Mutational analysis of an antibody Fv designed against the mRNA interferase YafQ

Target, YafQ from Lactobacillales (possibly a single domain): MKIEQTPSFKRDFKKLKKKHYDMNELKKAVETLVVQDSQRLMTKYKDHALKGQWKGYRELHIEGDWLLIYKINHEAIILTLVRTGSHDELL

Starting Fv: VH: EVQLVESGAEVKKPGSSVKVSCKASGYDFDEGSFHWVRQAPGQGLEWMGGIAPLFDIPYYAQKFQGRVTITADESTSTAYMELSSLRSEDTAVYYCAREIYDDGEYDMVWGQGTTVTVSS VL: QSALTQPASVSGSLGQSVTISCTGTSSDVGNLKSVSWYQQHPGKAPNLMIYETTRPSGVSNRFSGSKSGNTASLTISGLQAEDEADYYCSSLINLTQIVFGGGTKLTVL

This is the structural model for those sequences.
């Protein structure tokens, strides 16, 4: 499997790291996506599909107002990390 | 040219551990996953696990869960596989392999293999 | 019991075509996903020949792959002596779990 990052995600990541966000929590969320732990995604991360202009993308809540927007191509087995940050900033 | 070079052959006692290295070159280290596949003498291929090097996310075959540890070190472009509590049945050639994603094309590059012999 | 079943051996004469099958035998495998075919000569590492129906660059067009339901096939046309090797299929059971078939020894007569 391959993990991809969009240019926007790379910028978001650097911004949050400079703000001293706990990037280990982002890593834990990505690990949960890689193994596809459906129960943990649903309960801890409140993982769900996005609608409207974000159709085909999903979001999870890392903690508080911290989101991760992503997409999975199940046929090519690619996880694409699209955006990360606050709800108001991303949506 | 994409290359994977594994560490040299090892002879181990039962109950010990072995750590095999896989040095990668010619491809972005953070792209495709590394895989570890073993082959006992006269036997088929057996997948042990892999690692997505971006964020260092390992994943394991159920059979090896708890005995195998797979890691990656971006600074040295090297993936590692450590197998603990060795038995004679662990005598095999251990291959590293790497997924290559190039402009919509898929490939798999293999190391030369590392022979691990477990003898009592 | 392997989750992927291959014939133990197949044979063919120079210039003929042979087909090697790979069949999922459990509900865990289901429809085969990300099917790969590997060639392995004695004492050498495996080589990817086919991913799904696509050949990596440098693989002869004599090799082709197909898939229908829970069965995948590798076809080698115009058999040459160098094609004598072991052939393995692999499939994804889950998003991260890879399983290999038991392998097929191809003998060129």
């Amino acid at each position: 499997m391959k993990i991809e990052q969009t240019p926007s995600f790379k910028r978001d990541f650097k911004k949050l790291k400079k703000k001293h966000y706990d990037m280990n929590e982002l890593k834990k969320a990505v690990e949960t996506l890689v193994v596809q732990d459906s129960q943990r995604l649903m309960t801890k991360y409140k993982d769900h599909a996005l609608k409207g202009q974000w159709k085909g993308y999903r979001e999870l809540h890392i903690e508080g107002d911290w989101l991760l927007i992503y997409k999975i191509n199940h046929e090519a087995i690619i996880l694409t990390l699209v955006r990360t940050g606050s709800h108001d900033e991303l949506l | 040219e994409v290359q994977l070079v594994e560490s040299g052959a090892e002879v181990k006692k039962p109950g010990s551990s072995v750590k095999v290295s896989c040095k990668a070159s010619g491809y972005d280290f953070d792209e495709g996953s590394f895989h570890w596949v073993r082959q006992a003498p006269g036997q088929g291929l057996e997948w042990m696990g892999g690692i997505a090097p971006l964020f260092d996310i390992p994943y394991y075959a159920q059979k090896f869960q708890g005995r195998v540890t797979i890691t990656a070190d971006e600074s040295t472009s090297t993936a590692y596989m450590e197998l603990s509590s060795l038995r004679s049945e662990d005598t095999a050639v251990y291959y590293c392999a790497r997924e290559i994603y190039d402009d919509g094309e898929y490939d798999m590059v293999w190391g030369q293999g590392t022979t691990v012999t477990v003898s009592s | 019991q392997s989750a992927l079943t291959q014939p133990a051996s197949v044979s063919g004469s120079l210039g003929q075509s042979v087909t090697i099958s790979c069949t999922g035998t459990s509900s865990d495998v289901g429809n085969l996903k990300s099917v790969s075919w590997y060639q392995q000569h004695p004492g050498k590492a495996p080589n990817l020949m086919i991913y799904e129906t696509t050949r990596p660059s440098g693989v002869s067009n004599r090799f082709s792959g197909s898939k229908s339901g829970n069965t995948a096939s590798l076809t080698i046309s115009g058999l040459q002596a160098e094609d004598e090797a072991d052939y393995y299929c692999s499939s994804l059971i889950n998003l991260t779990q890879i399983v290999f078939g038991g392998g097929t020894k191809l003998t060129v007569l």

Binder residues carry the prefix H: (heavy) or L: (light) and are numbered sequentially along each chain; unprefixed residues belong to the target. The site comprised the N-terminal segment from Met1 to Gln5, a helical surface bearing Phe9, Lys10, Phe13, Val30 and Val34, and a loop and strand around Ile77. All structures and binding effects described here were computed rather than measured.

Mutant 1 carried H:p.Asp30Gly/H:p.Glu31Asp/H:p.Leu54Ala. Originally, H:Asp30 had no stable contact, H:Glu31 formed a salt bridge with Lys2, and H:Leu54 lay against Ile3 and Gln5. The predicted outcome was an improvement, and this became the running best. H:Asp31 kept the bridge, H:Ala54 still met Ile3, and H:Phe55 reached Gln5. Smaller side chains may have allowed a closer fit, although no mutation was isolated.

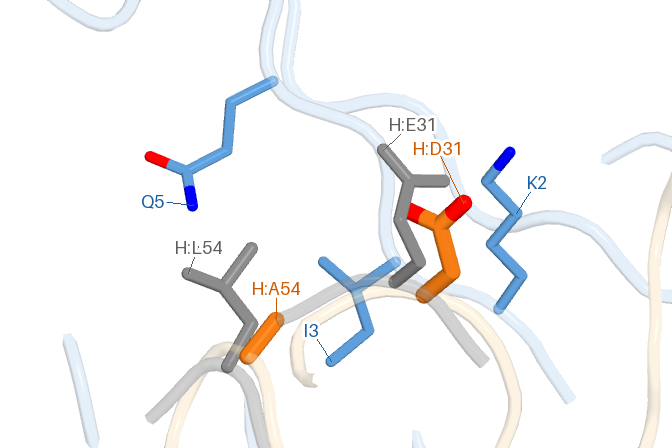
H:p.Glu31Asp/H:p.Leu54Ala near Lys2, Ile3 and Gln5, with old side chains gray, new ones orange and target residues blue. The close-ups each come from a single predicted structure, whose polar contacts are dashed; the text counts only contacts that most of the models share.

Mutant 2 added H:p.Ala52Ile/L:p.Asp28Glu/L:p.Ile93Leu. Of the replaced residues, only H:Ala52 consistently touched the target, at Ile3. Modelled binding was greatly diminished. H:Ile52 retained Ile3, but the Fv shifted, H:Asp31 traded Lys2 for Lys10, and H:Ser33 lost its backbone pairing with Met1. Extra bulk at H:52 may have driven the movement.

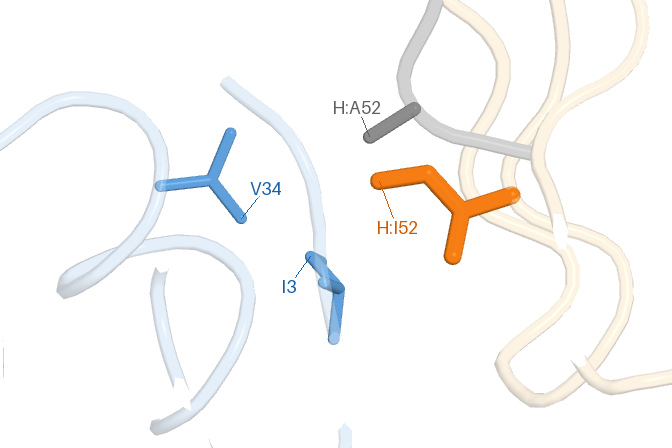
H:p.Ala52Ile near Ile3 and Val34.

Mutant 3 carried H:p.Ala52Ile alone, at the same Ile3 contact. With it in place, the Fv was expected to bind far worse. No reliable binding arrangement emerged, suggesting that the branched side chain was poorly accommodated in this background.

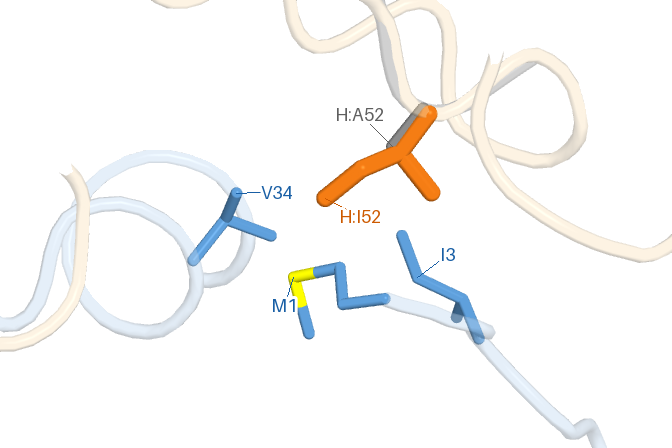
H:p.Ala52Ile overlaid on the earlier pose, with Met1, Ile3 and Val34.

Mutant 4, H:p.Phe55Ile/H:p.Tyr59Arg/H:p.Tyr101Trp/H:p.Tyr106Leu, altered four aromatics. H:Phe55 had occupied a patch including Phe9, Val30 and Leu81, H:Tyr59 met Val34, H:Tyr101 engaged Lys2, Ile78 and the Ile77 backbone, and H:Tyr106 grazed Ile77. The computed outcome was a large loss. In a shifted complex, H:Ile55 remained on the patch without reaching Leu81, and H:Trp101 lacked the hydrogen bond to Ile77. Either change could have contributed.

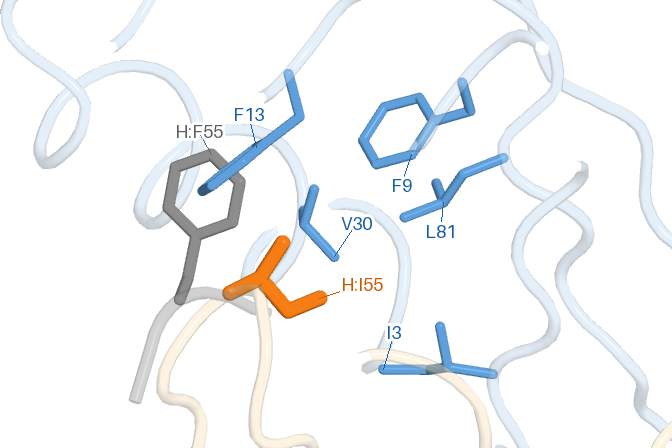
H:p.Phe55Ile in the new pose, with Ile3, Phe9, Phe13, Val30 and Leu81.

Mutant 5 carried H:p.Ala54Leu/H:p.Ile100Arg/H:p.Asp103Gly/L:p.Ile93Leu, where only H:Ala54 had a regular partner, Ile3. Predicted binding fell sharply. The Fv moved, placing H:Leu54 against Phe13 and hydrogen-bonding the H:Gly103 backbone to Glu4. H:Asp102 also approached Glu4, so repulsion between carboxylates was one possible cost.

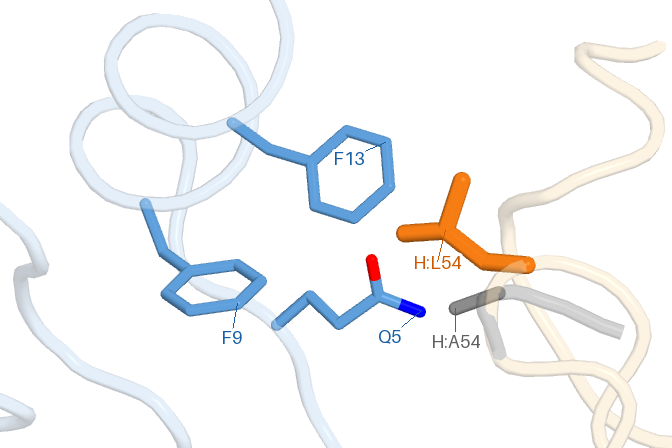
H:p.Ala54Leu in the new pose, with Gln5, Phe9 and Phe13.

Mutant 6, L:p.Leu92Lys, replaced a leucine that rested on Ile77. This Fv was predicted to bind much worse. It docked in another orientation, with L:Lys92 paired to Asp37, probably because a charged group suited the nonpolar Ile77 contact poorly.

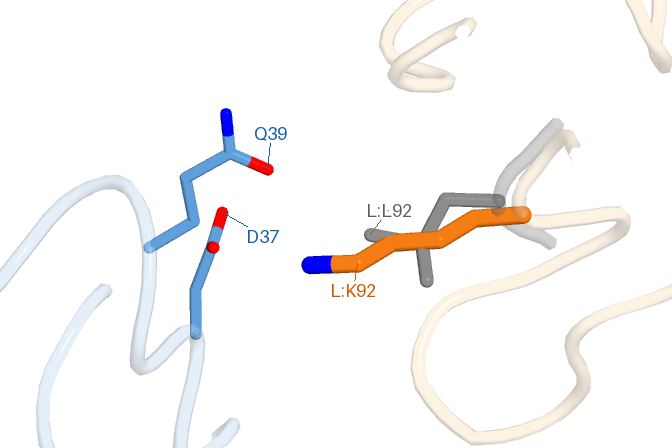
L:p.Leu92Lys in the new pose, with Asp37 and Gln39.

Mutant 7, H:p.Asp31Tyr, exchanged the salt-bridge partner of Lys2. The modelled result was a large loss, and the Fv could not be placed reliably. Tyrosine removed the complementary charge and added bulk, either of which may have mattered.

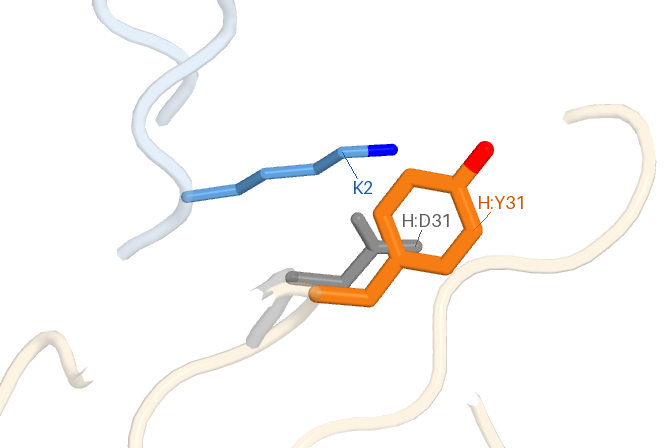
H:p.Asp31Tyr overlaid on the earlier pose, with Lys2.

Mutant 8 carried H:p.Ala54Gly/H:p.Ile57Trp/L:p.Ser34Glu/L:p.Leu95Val. H:Ala54 had contacted Ile3, H:Ile57 covered Val30, Glu31 and Val34, L:Ser34 brushed Ile77, and L:Leu95 sat among Met1, Gln36, Ile72 and Ile77. Computed binding was greatly reduced. No dependable complex was available to show why, though resizing two well-surrounded aliphatic residues may have spoiled the fit.

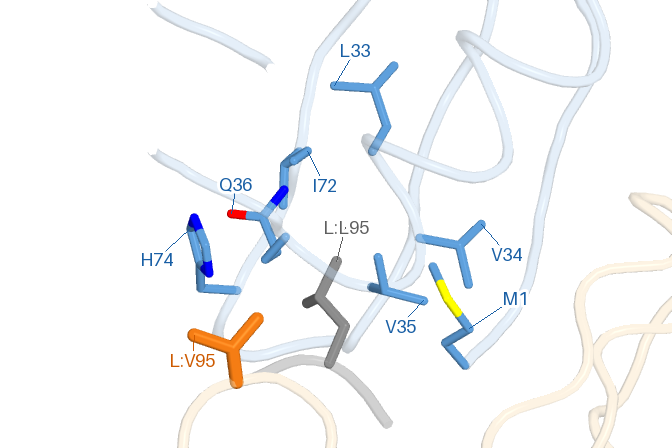
L:p.Leu95Val overlaid on the earlier pose, with Met1, Val34, Gln36 and Ile72.

Mutant 9 combined H:p.Ala52Ile/H:p.Asp103Gly/L:p.Ile93Leu/L:p.Ile98Met. H:Ala52 had touched Ile3, while the others lacked lasting contacts. The Fv was expected to bind better and became the running best. H:Ile52 now spanned Met1 and Ile3. The Fv shifted much as in mutant 2: H:Asp31 switched to Lys10, the H:Gly30 backbone bonded to Gln5, and H:Phe55 reached Leu26. Isoleucine at H:52 thus appeared to depend on its accompanying mutations, but these still made no stable contacts that could explain their effect.

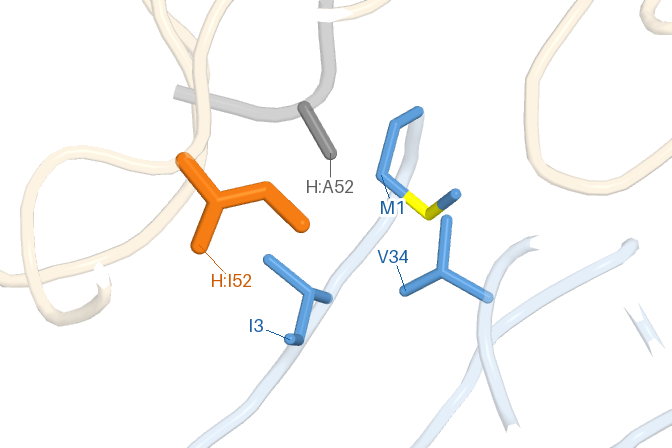
H:p.Ala52Ile near Met1, Ile3 and Val34.

Mutant 10 introduced L:p.Leu92Lys into this new background, where the leucine lay against Lys2 and Ile77. The predicted outcome was a large loss. L:Lys92 left both partners for Met1. As in mutant 6, lysine seemed a poor match for Ile77, and the like charge of Lys2 may have added a penalty.

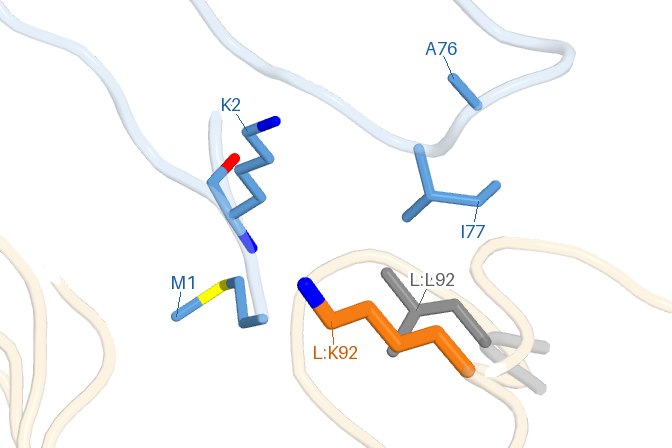
L:p.Leu92Lys near Met1, Lys2, Ala76 and Ile77.

Mutant 11 carried H:p.Glu99Val/L:p.Lys33Tyr/L:p.Thr96Phe. H:Glu99 had adjoined Lys2, L:Lys33 touched Ile77 and bonded to the His74 backbone, and L:Thr96 met Val34. Modelled binding dropped steeply, leaving no well-defined complex. Lost polar interactions and added aromatic bulk were both plausible causes.

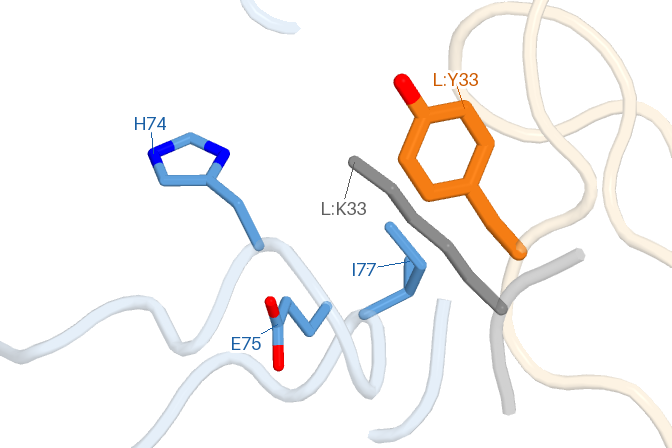
L:p.Lys33Tyr near His74, Glu75 and Ile77.

Mutant 12 carried H:p.Asp28Ser/H:p.Ala54Met/H:p.Phe55Tyr/L:p.Lys33Tyr. H:Asp28 had paired with Lys10, H:Ala54 grazed Gln5, and L:Lys33 engaged His74 and Ile77. H:Phe55 was surrounded by Phe9, Phe13, Leu26, Lys27, Val30 and Leu81. The Fv was predicted to bind far worse, and its placement was uncertain. Burying a hydroxyl in this largely hydrophobic pocket may have been costly, but that change was not tested alone.

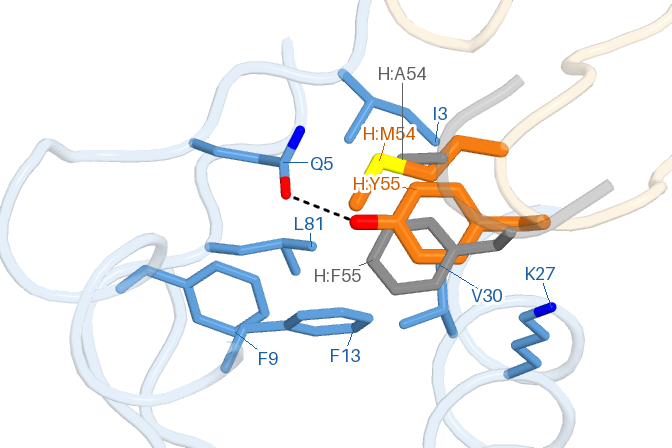
H:p.Ala54Met/H:p.Phe55Tyr near Gln5, Phe9, Phe13, Val30 and Leu81.

Mutant 13, H:p.Phe55Asp/L:p.Leu92Phe/L:p.Thr96Val, changed the same pocket residue along with light-chain contacts to Lys2, Ile77 and Val34. The computed outcome was a large loss. The Fv settled differently, with H:Asp55 bridging to Arg58 and L:Phe92 against Ser38 and Gln39. A carboxylate was probably ill suited to the nonpolar pocket.

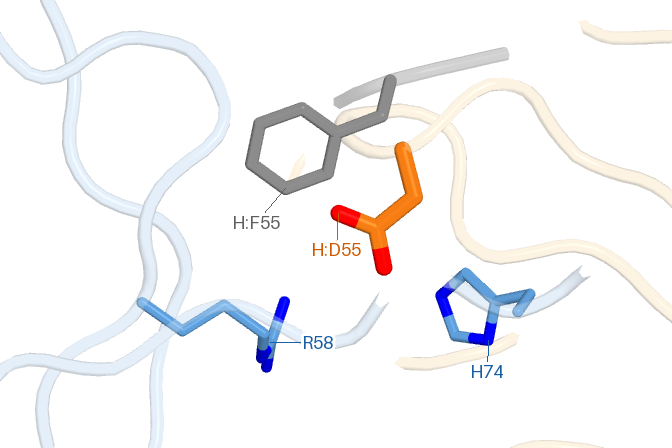
H:p.Phe55Asp in the new pose, with Arg58 and His74.

Mutant 14, H:p.Asp31Ile, replaced the acid now paired with Lys10. Predicted binding was strongly diminished. Isoleucine still touched Lys10 but could form no salt bridge, and the H:Asp56 hydrogen bond to Lys27 and the L:Thr96 contact with Val34 disappeared. Together with mutant 7, this suggested that negative charge mattered here with either lysine as partner.

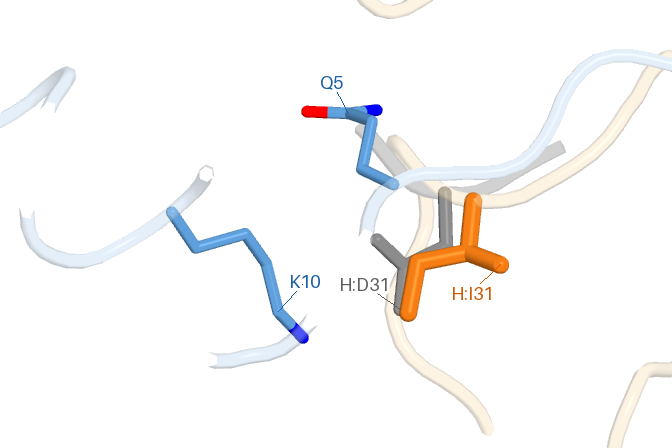
H:p.Asp31Ile near Gln5 and Lys10.

Mutant 15, H:p.Gly30Thr, altered a residue whose backbone bonded to Gln5. The Fv was expected to bind about equally well, and the running best was retained. The bond persisted, presumably because it required no particular side chain.

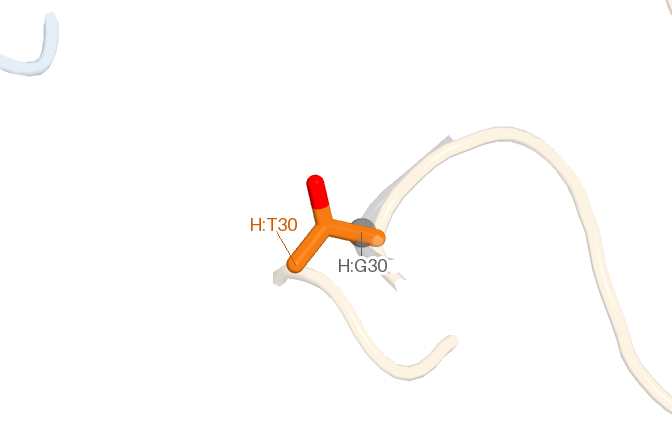
H:p.Gly30Thr, with no target residue near enough to be drawn.

Mutant 16 carried H:p.Gly32Pro/H:p.Ser33Met/H:p.Ile52Phe. H:Gly32 had skimmed Ile3, H:Ser33 bonded to the Met1 backbone, and H:Ile52 contacted both residues. The modelled outcome was a large loss, without a credible docking. The mutations removed a bonding hydroxyl and may have crowded the target's N-terminus or distorted the binder's loop.

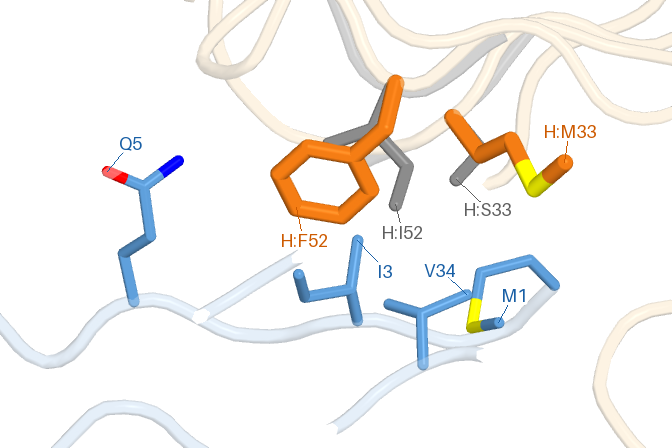
H:p.Ser33Met/H:p.Ile52Phe overlaid on the earlier pose, with Met1, Ile3, Gln5 and Val34.

Mutant 17, H:p.Asp102Ser, changed a CDR-H3 residue with no persistent contact. Predicted binding was greatly enhanced, making this the running best. H:Ser102 only brushed Glu4, but H:His35 and H:Glu99 gained hydrogen bonds to the Met1 backbone, and H:Tyr101 reached Ile78. Removing a negative charge near Glu4 probably relieved repulsion and let the loop settle.

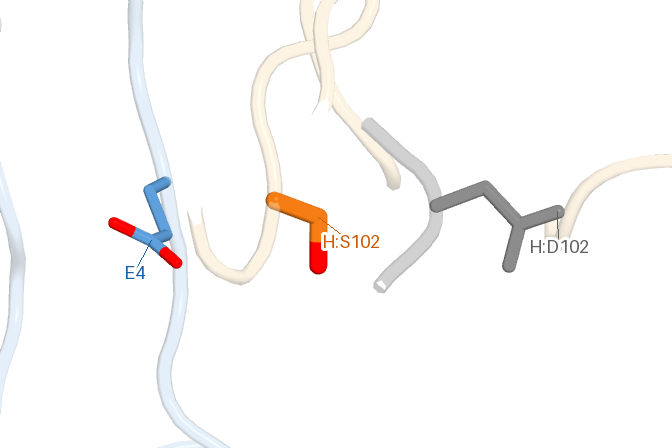
H:p.Asp102Ser in the new pose, with Glu4.

Mutant 18, H:p.Gly30Asp/H:p.Asp31Glu/H:p.Ala54Leu, restored three starting residues. H:Gly30 had bonded to Gln5, H:Asp31 paired with Lys10, and H:Ala54 lightly touched Gln5 and Phe13. The Fv was predicted to bind worse. Both polar interactions survived and H:Leu54 made fuller contact, but the H:Asp56 salt bridge to Lys27 and the Met1 bonds from H:His35 and H:Glu99 were lost. As in mutant 1, the smaller set of side chains seemed to seat the wider interface better.

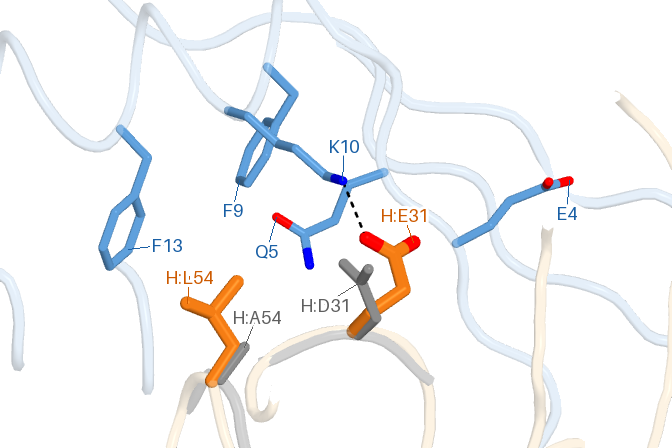
H:p.Asp31Glu/H:p.Ala54Leu near Glu4, Gln5, Phe9, Lys10 and Phe13.

The best design overall was mutant 17, which also retained the mutations of mutants 1 and 9. Its interface was modelled with confidence, and it was predicted to bind far better than the starting Fv.

Final Fv: VH: EVQLVESGAEVKKPGSSVKVSCKASGYDFGDGSFHWVRQAPGQGLEWMGGIIPAFDIPYYAQKFQGRVTITADESTSTAYMELSSLRSEDTAVYYCAREIYSGGEYDMVWGQGTTVTVSS VL: QSALTQPASVSGSLGQSVTISCTGTSSDVGNLKSVSWYQQHPGKAPNLMIYETTRPSGVSNRFSGSKSGNTASLTISGLQAEDEADYYCSSLLNLTQMVFGGGTKLTVL

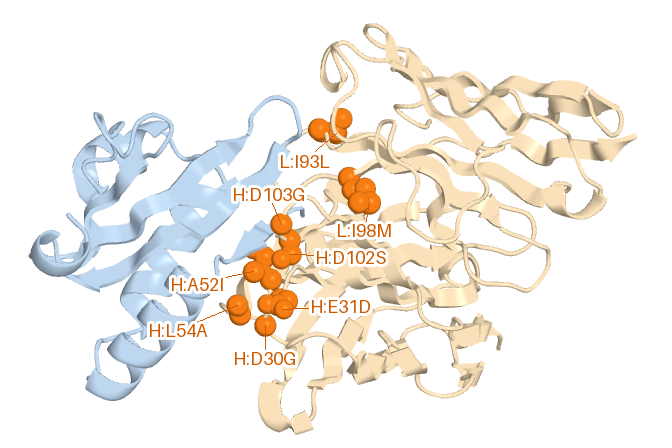
The final complex, with the target pale blue, the binder pale orange and side chains that differ from the start as orange spheres.

Overall, the predictions favored hydrophobic anchors on two surfaces. On the helical side, phenylalanine at H:55 filled the pocket of Phe9, Phe13, Leu26, Val30 and Leu81, with H:Ile57 alongside. Near Ile77, leucines at L:92 and L:95 supplied nonpolar contact. H:Ser33, H:His35, H:Tyr59 and H:Glu99 held the Met1 backbone through hydrogen bonds, and acids at H:31, H:56 and H:99 matched Lys10, Lys27 and Lys2, although only H:31 of these was varied alone.

The predictions also favored a small neutral residue at H:102 beside Glu4 and, as a group, H:Gly30, H:Asp31 and H:Ala54. H:30 tolerated threonine, whereas isoleucine at H:52 was favorable only in a particular combination. They disfavored lysine at L:92, loss of the acid at H:31, and combinations that replaced H:Phe55 or brought methionine and phenylalanine to H:33 and H:52 beside the target's N-terminus.